Researcher: The target is a BppU N-terminal domain-containing protein: MSNFVFKRGDTFNLNLQLVDMDDALQYPANDVRRAIDLTGYTFTSQVKTLDGTAVATLTCAVLNQSTQKGWLNVKSEASTAAWPLGLCQMDIKAVVSGTTQHTETLTFQVIDGVTA

The starting antibody Fv is: VH: QVQLVESGGGVVRPGRSLRLSCAASGFTFSDHPMNWVRQAPGKGLEWVAYITSDGNDKYYRDSVKGRFTISRDDSKNTLYLQMNSLRTEDTAVYYCARESLITGENVPATGVIDVWGLGTTVTVSS VL: DIVMTQSPLSLSVTPGEPASISCRSSQSLLRISGEIFLDWYLQKPGHSPQLLIYLASNRFSGVPDRFSGSGSGTEYTLKISRVEAEDVGVYYCMQDYSLPLTFGQGTKLEIK

Co-folded model of the target and the binder:
Amino acid sequence: MSNFVFKRGDTFNLNLQLVDMDDALQYPANDVRRAIDLTGYTFTSQVKTLDGTAVATLTCAVLNQSTQKGWLNVKSEASTAAWPLGLCQMDIKAVVSGTTQHTETLTFQVIDGVTA
Amino acid sequence: QVQLVESGGGVVRPGRSLRLSCAASGFTFSDHPMNWVRQAPGKGLEWVAYITSDGNDKYYRDSVKGRFTISRDDSKNTLYLQMNSLRTEDTAVYYCARESLITGENVPATGVIDVWGLGTTVTVSS
Amino acid sequence: DIVMTQSPLSLSVTPGEPASISCRSSQSLLRISGEIFLDWYLQKPGHSPQLLIYLASNRFSGVPDRFSGSGSGTEYTLKISRVEAEDVGVYYCMQDYSLPLTFGQGTKLEIK
């Protein structure tokens, strides 16, 4: 879990690895045996303010699972210039075989850039 | 060609120490977590220890915790097992074992143990 | 720890005939993704183990197609459709679902 800073107007384009965080597995967080094979999954993602106001719908693309297991690209196709300043949150909704789950929520700070 | 070659085995009395080495070649050693697996004479396979690719996390079977230390030196492409306070039940062939990672098209991205060394024999007897 | 139990522990097979080896786990090896973290190894006489099947059903590179793996729940099977002389050795199932990694007791395959 990490917080990051995002300058609105920039391209919002993230590569994320979805992992099983069950402590009973005992593997370290970056072990490939925690990575979730995303074959057959459908993903949706939204950005909202902390109070739940809609900011953006993100496009999700599954990367090659044989070489980048668990990796997903999540991006805004639309401009981010109008995103509200302050804290925003996002997660990813995953659907496979009729089962729905959400990732942990990622919180990030939206700020203005220095250069106009 | 991927290869793992163990050395450092021998015959020792209980309570003594040995250090095993595993020389790796034919792949980028620093990309792979590594394991030690042992096999007592006439017995099955038994996992001993695991080390992450960055060397920061180490895991052991309960029966060797506090006595064995797994380590790696990526500049020498070498995995180690320091075995202290050896017991007769530690008598086995010790195998160095590589986990697969996302590397090139011929290695599945599963973390499975895909390459085993030749083994080195440790005998602990009084 | 996850206990892996193999049966039979010994198997004598006439060349050209099929063989089947079972492995049972003390808990499910199925992850949320649908992957089953069960692998099969062959240790030929005088050799170190070699990977045959990973994730329950995938043949490792260079493994003949007469080897197949299957299973669900806590029951897993390695099948050899037509046993050959080179298949002699000890077969182990192993789980890499969680640490500690654990092996079955082994199944010795011999030719009649």
């Amino acid at each position: 879990m990490s917080n990051f800073v995002f300058k609105r107007g920039d391209t919002f384009n993230l590569n994320l690895q979805l992992v099983d965080m069950d402590d009973a597995l005992q593997y370290p967080a970056n072990d490939v045996r925690r990575a979730i094979d995303l074959t057959g999954y459908t993903f949706t993602s939204q950005v909202k303010t902390l109070d739940g106001t809609a900011v953006a719908t993100l496009t999700c693309a599954v990367l090659n699972q044989s070489t980048q297991k668990g990796w997903l690209n999540v991006k805004s196709e639309a401009s981010t210039a109008a995103w509200p300043l302050g804290l925003c949150q996002m997660d990813i909704k995953a659907v496979v075989s009729g089962t729905t789950q959400h990732t942990e929520t990622l919180t990030f700070q939206v700020i203005d850039g220095v250069t106009a | 060609q991927v290869q793992l070659v163990e050395s450092g085995g021998g015959v020792v009395r209980p309570g003594r120490s040995l250090r095993l080495s595993c020389a790796a070649s034919g792949f980028t050693f620093s990309d792979h977590p590594m394991n030690w697996v042992r096999q007592a004479p006439g017995k099955g396979l038994e996992w001993v220890a695991y080390i992450t690719s960055d060397g920061n996390d180490k895991y052991y079977r309960d029966s060797v915790k506090g006595r064995f230390t797994i380590s790696r030196d990526d500049s020498k492409n070498t995995l180690y097992l320091q075995m202290n306070s050896l017991r007769t039940e530690d008598t086995a062939v010790y195998y160095c074992a590589r986990e697969s990672l996302i590397t090139g098209e011929n290695v599945p991205a599963t973390g499975v143990i895909d390459v085993w060394g030749l083994g080195t024999t440790v005998t602990v007897s009084s | 720890d996850i206990v892996m139990t193999q049966s039979p522990l010994s198997l004598s097979v006439t060349p050209g005939e099929p063989a089947s080896i079972s492995c049972r786990s003390s808990q499910s090896l199925l992850r949320i993704s649908g992957e089953i973290f069960l692998d099969w190894y062959l240790q030929k006489p005088g050799h170190s183990p070699q990977l045959l099947i990973y994730l329950a059903s995938n043949r490792f590179s260079g493994v003949p197609d007469r080897f197949s793996g299957s299973g669900s729940g806590t029951e897993y099977t390695l099948k050899i459709s037509r046993v050959e002389a080179e298949d002699v050795g000890v077969y182990y199932c192993m789980q890499d679902y969680s640490l500690p990694l654990t092996f079955g007791q082994g199944t010795k395959l011999e030719i009649k």

Where do they meet?

Modeller: Every structure and outcome here is computed rather than measured. Numbering is sequential along each chain; binder residues carry VH or VL, and the rest are the target's.

The site mixes helices and loops. VL CDR3 lies along target Leu25 to Tyr27, and VH CDR2 covers Pro28. Target Arg33 forms a salt bridge with VH Glu99 and rests against VL Phe37. VL CDR1 also meets Ile36 and Asp37, with VL Glu35 pairing with Lys69.

Researcher: Is binding lower or higher after VH Gly111Asn?

Modeller: Higher, in the prediction. This CDR3 position trades a backbone hydrogen bond to target Arg33 for packing against Val32. Elsewhere, VH Gly104 and VH Val107 gain backbone hydrogen bonds to Ser66, and VL Asp96 gains a salt bridge to Arg33. A side chain that reaches Val32 may help settle the loop. This mutant becomes the parent.

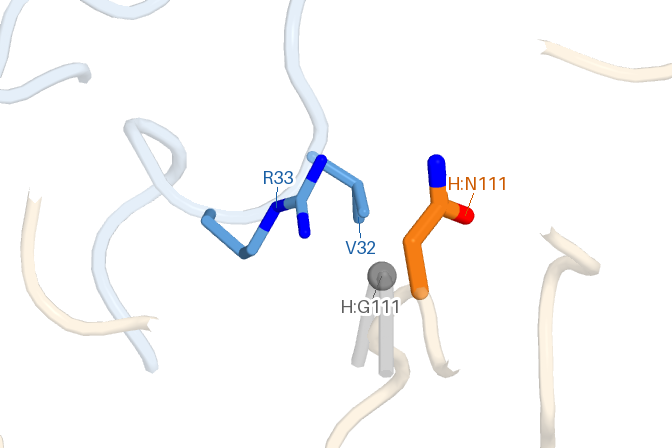
VH Gly111Asn beside target Val32 and Arg33, with the old side chain gray, the new one orange and target residues blue. Throughout, dashed lines are the polar contacts of just the one model drawn; a bond that most other predictions lack is treated as absent in the text.

Researcher: What happens to affinity with VH Val107Thr/Thr110Phe?

Modeller: Predicted affinity falls, so the parent stays. VH position 107 keeps its backbone bond to Ser66. At VH 110, a threonine that only grazes the target gives way to a ring against Arg33, and the VL Asp96 salt bridge disappears. Crowding is possible, but this pair alone cannot assign blame.

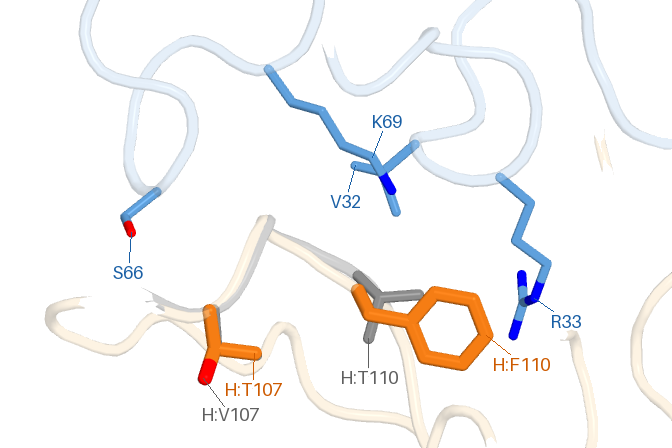
VH Val107Thr/Thr110Phe with target Val32, Arg33, Ser66 and Lys69.

Researcher: Is VL Asp96Gly a help, a hindrance or neither?

Modeller: Neither, as modelled, and it is not kept. This CDR3 residue loses its salt bridge to Arg33 but retains its backbone hydrogen bond to Tyr27. New Arg33 contacts from VH Tyr50 and VH Asn111 may compensate, or the bridge may contribute little.

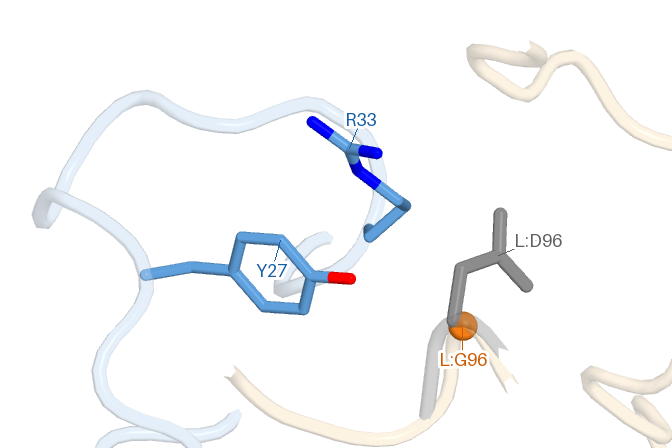
VL Asp96Gly with target Tyr27 and Arg33.

Researcher: Does VL Ser98Pro hurt binding?

Modeller: Yes, it hurts predicted binding and is dropped. Either residue touches Leu25, but the surrounding hydrogen bonds change. VH Tyr50 switches from Asp31 to Arg33, VH Tyr59 gains the Gln26 backbone, and VL Arg31 releases the Arg33 backbone. Proline's rigidity may alter how VL CDR3 sits.

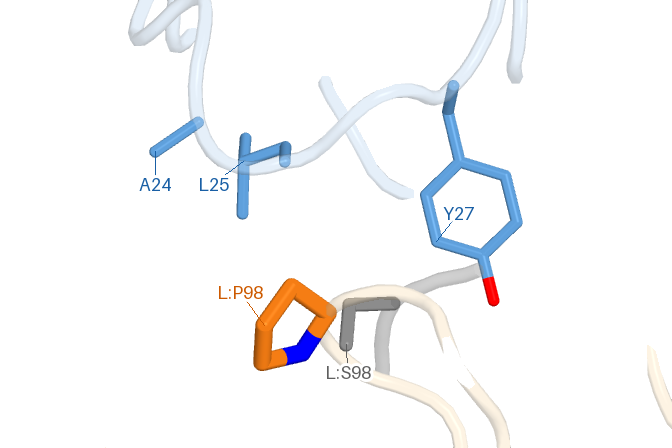
VL Ser98Pro with target Ala24, Leu25 and Tyr27.

Researcher: Does VL Asp96Ser improve recognition of the target?

Modeller: No, computed recognition is unaffected, and the parent stays. The Tyr27 backbone bond survives, and this time nothing replaces the lost Arg33 salt bridge, which suggests that it is dispensable.

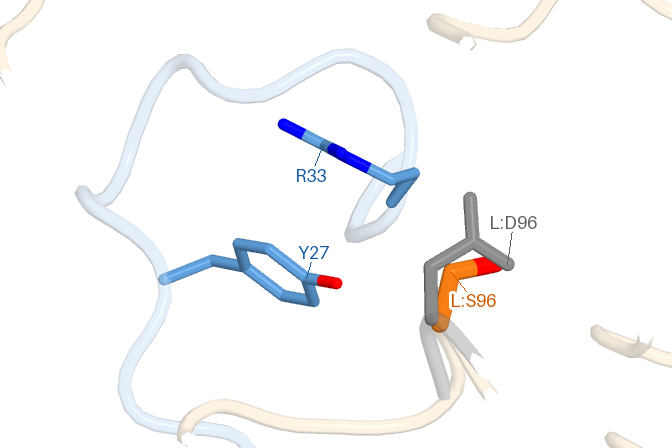
VL Asp96Ser with target Tyr27 and Arg33.

Researcher: Might VH Gly104Asp bind more poorly?

Modeller: No, it is expected to bind better, and it becomes the parent. Both residues make the same backbone hydrogen bond to Ser66, so the contacts do not explain the gain. Replacing a flexible glycine might steady VH CDR3.

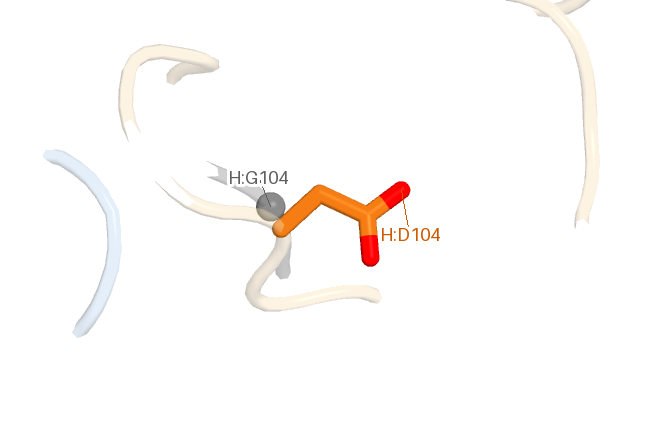
VH Gly104Asp, with no target residue close enough to be drawn.

Researcher: Is binding lower or higher after VH Asn106Tyr?

Modeller: Neither; predicted binding is essentially the same, so asparagine stays. This CDR3 position holds Ser66 through a backbone hydrogen bond, and the ring adds no contact.

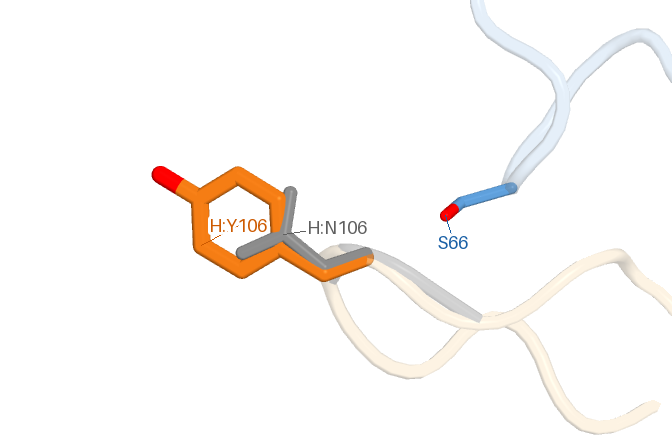
VH Asn106Tyr with target Ser66.

Researcher: What happens to affinity with VH Asn111Ser/VL Leu99Arg?

Modeller: Modelled affinity falls, and neither substitution is kept. The short serine gives up the packing against Val32. The arginine preserves leucine's backbone bond to Leu25 and its contact with Tyr27, and it hydrogen-bonds to the Gln26 backbone, but it brings positive charge near Arg33. VH Tyr50 also loses its bond to Asp31. Lost packing, repulsion or both could be responsible.

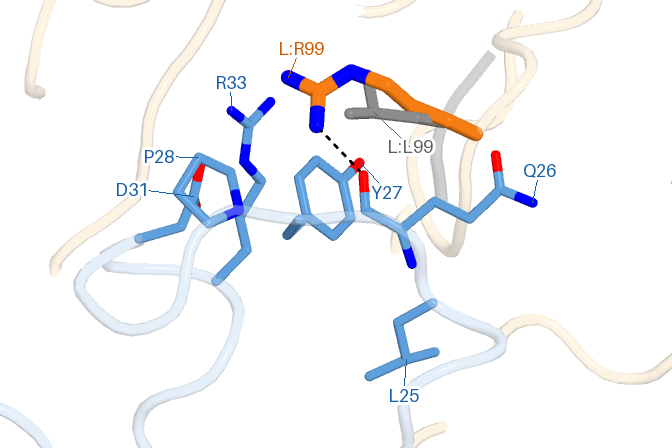
VL Leu99Arg with target Leu25, Gln26, Tyr27, Pro28, Asp31 and Arg33.

Researcher: What is your verdict on VL Glu35Asn?

Modeller: A large hindrance in the prediction, so glutamate stays. In the parent, this CDR1 residue lies against Asp37, despite their like charges, and forms a salt bridge with Lys69. Neutral asparagine cannot make that bridge, which may matter. However, the mutant's placement is too uncertain to describe its contacts.

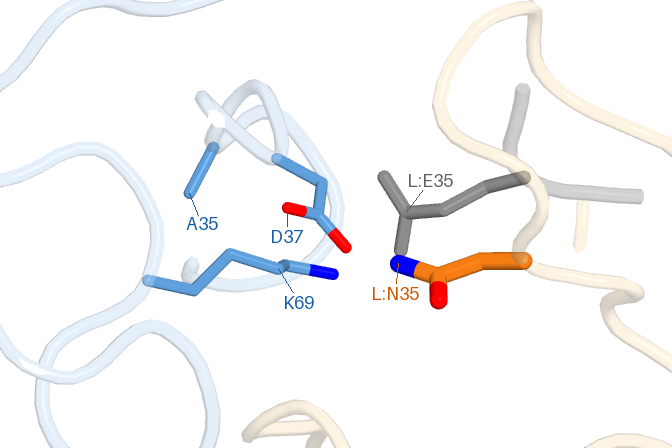
VL Glu35Asn with target Ala35, Asp37 and Lys69.

Researcher: Does VH Tyr59Phe hurt binding?

Modeller: No, computed binding is essentially unchanged, and the parent stays. Either ring rests on Pro28, so the hydroxyl seems unnecessary at this CDR2 position.

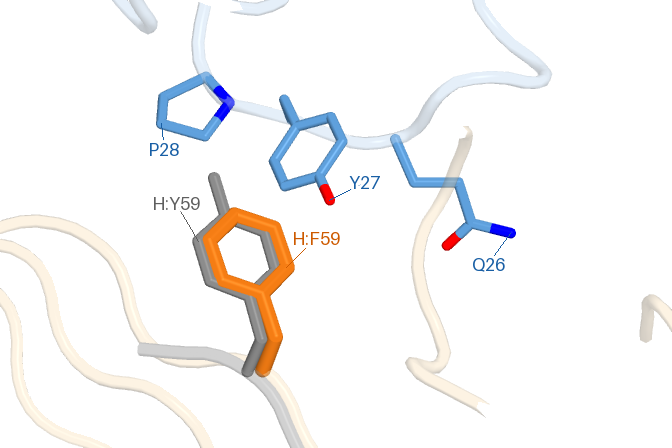
VH Tyr59Phe with target Gln26, Tyr27 and Pro28.

Researcher: Does VL Glu35Asp improve recognition?

Modeller: No, predicted recognition worsens, and it is dropped. Aspartate keeps the Lys69 salt bridge and remains near the negative charge of Asp37, but no longer packs against that residue. VL Ile32 also loses a contact with target Val96. Taken with the larger loss for asparagine, this suggests that both charge and reach matter.

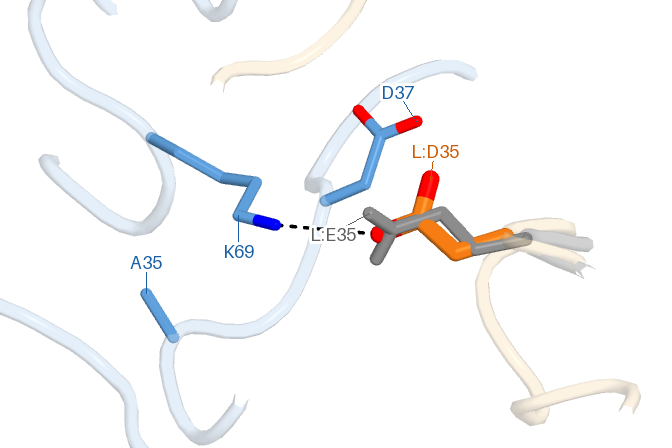
VL Glu35Asp with target Ala35, Asp37 and Lys69.

Researcher: Might VH Thr110Phe alone bind more poorly?

Modeller: Yes, poorer binding is expected, so threonine stays. The ring again presses on Arg33, and VH Ala109 gains contact with Lys69, while VL Asp96 loses its salt bridge and VL Ile32 leaves target Val96. Phenylalanine could therefore account for the earlier loss alongside VH Val107Thr. Since that bridge appears dispensable, bulk disturbing the fit is the likelier cause.

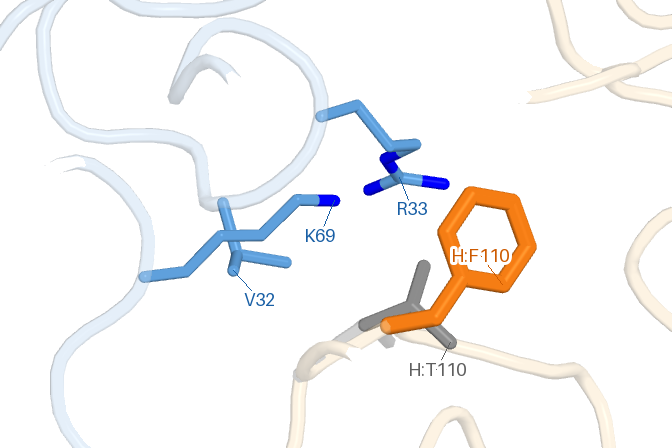
VH Thr110Phe with target Val32, Arg33 and Lys69.

Researcher: On the current parent, is binding lower or higher after VL Asp96Ser?

Modeller: Neither, by prediction, and aspartate stays. With VH Asp104 present, serine still keeps the Tyr27 backbone bond and gives up the Arg33 bridge at no apparent cost.

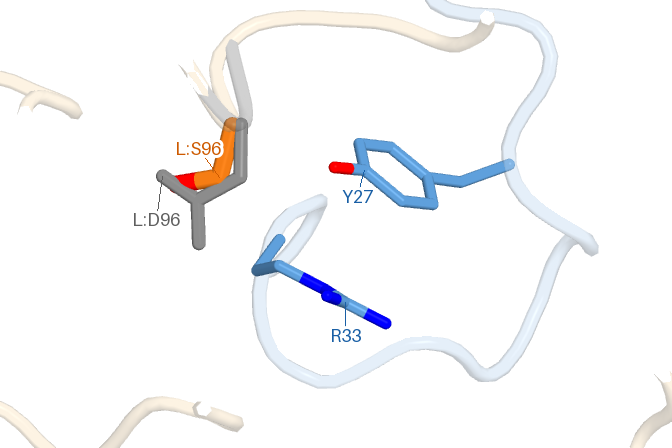
VL Asp96Ser beside target Tyr27 and Arg33.

Researcher: What happens to affinity with VH Asn111Asp?

Modeller: Computed affinity holds steady, so the parent is unchanged. Aspartate keeps the Val32 packing and adds a salt bridge to Arg33, but it also approaches the negatively charged Asp31. Attraction and repulsion may cancel.

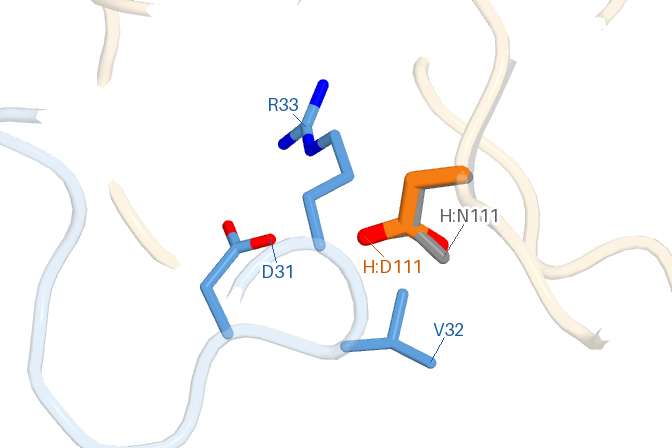
VH Asn111Asp with target Asp31, Val32 and Arg33.

Researcher: Is VH Glu99Trp a help, a hindrance or neither?

Modeller: A predicted hindrance, and it is dropped. Tryptophan lies against Arg33 where glutamate forms a salt bridge, and VL Ile32 loses contact with target Val96. Packing apparently cannot replace the charge pair at this CDR3 position.

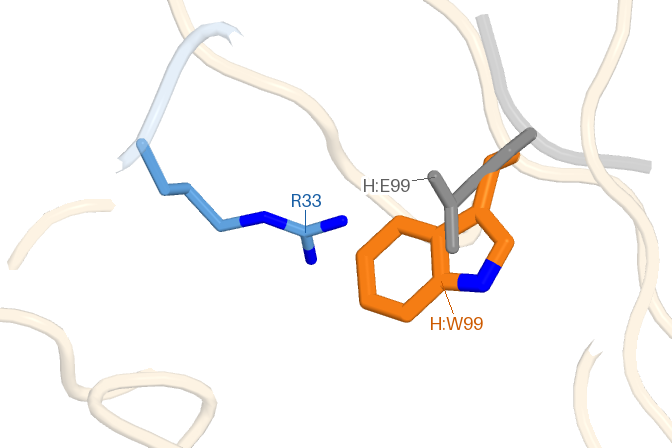
VH Glu99Trp with target Arg33.

Researcher: Does VH Asn111Leu/VL Ser33Gly hurt binding?

Modeller: No, it helps in the model, and both substitutions are kept. Leucine extends the packing from Val32 to Arg33 as well. Glycine largely withdraws from Asp37 and Tyr41, which serine contacts. Nearby, VL Ile32 shifts from target Val96 to Ile36, and VL Glu35 settles against Lys69 with its charge no longer close to that of Asp37. VH Tyr50 loses its Asp31 bond. Added nonpolar contact or a more relaxed VL CDR1 could explain the gain, but neither substitution is tested alone.

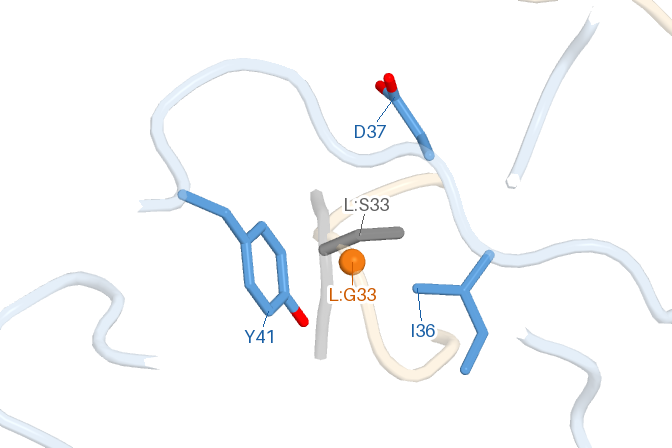
VL Ser33Gly with target Ile36, Asp37 and Tyr41.

Researcher: Which design is best overall?

Modeller: The one carrying VH Gly104Asp/Gly111Leu and VL Ser33Gly. It is predicted to bind far better than the start, and its interface is modelled with confidence: VH: QVQLVESGGGVVRPGRSLRLSCAASGFTFSDHPMNWVRQAPGKGLEWVAYITSDGNDKYYRDSVKGRFTISRDDSKNTLYLQMNSLRTEDTAVYYCARESLITDENVPATLVIDVWGLGTTVTVSS VL: DIVMTQSPLSLSVTPGEPASISCRSSQSLLRIGGEIFLDWYLQKPGHSPQLLIYLASNRFSGVPDRFSGSGSGTEYTLKISRVEAEDVGVYYCMQDYSLPLTFGQGTKLEIK

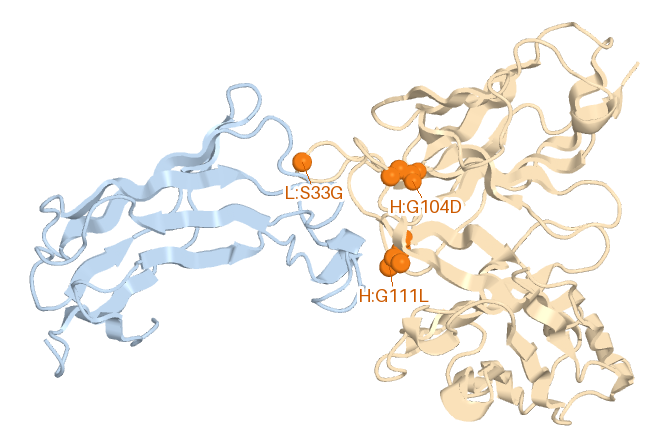
The final complex, with the target pale blue, the binder pale orange and side chains that differ from the start as orange spheres.

Researcher: What does this target want from a binder?

Modeller: The predictions favor acidic partners for two of its positive charges: VH Glu99 for Arg33 and VL Glu35 for Lys69, where glutamate does better than aspartate. They favor a side chain at VH 111 large enough to reach Val32, and aspartate over glycine at VH 104.

Backbone hydrogen bonds tie VH CDR3 to Gln65, Ser66 and Lys69, and VL CDR3 to Leu25 and Tyr27. VH 106 and VL 96 tolerate the replacements tried, and either tyrosine or phenylalanine at VH 59 covers Pro28.

The predictions disfavor bulky aromatics at VH 99 and VH 110, proline at VL 98, and a shorter or neutral side chain at VL 35. Positive charge near target Arg33 may also be worth avoiding, though that evidence comes only from a double mutant.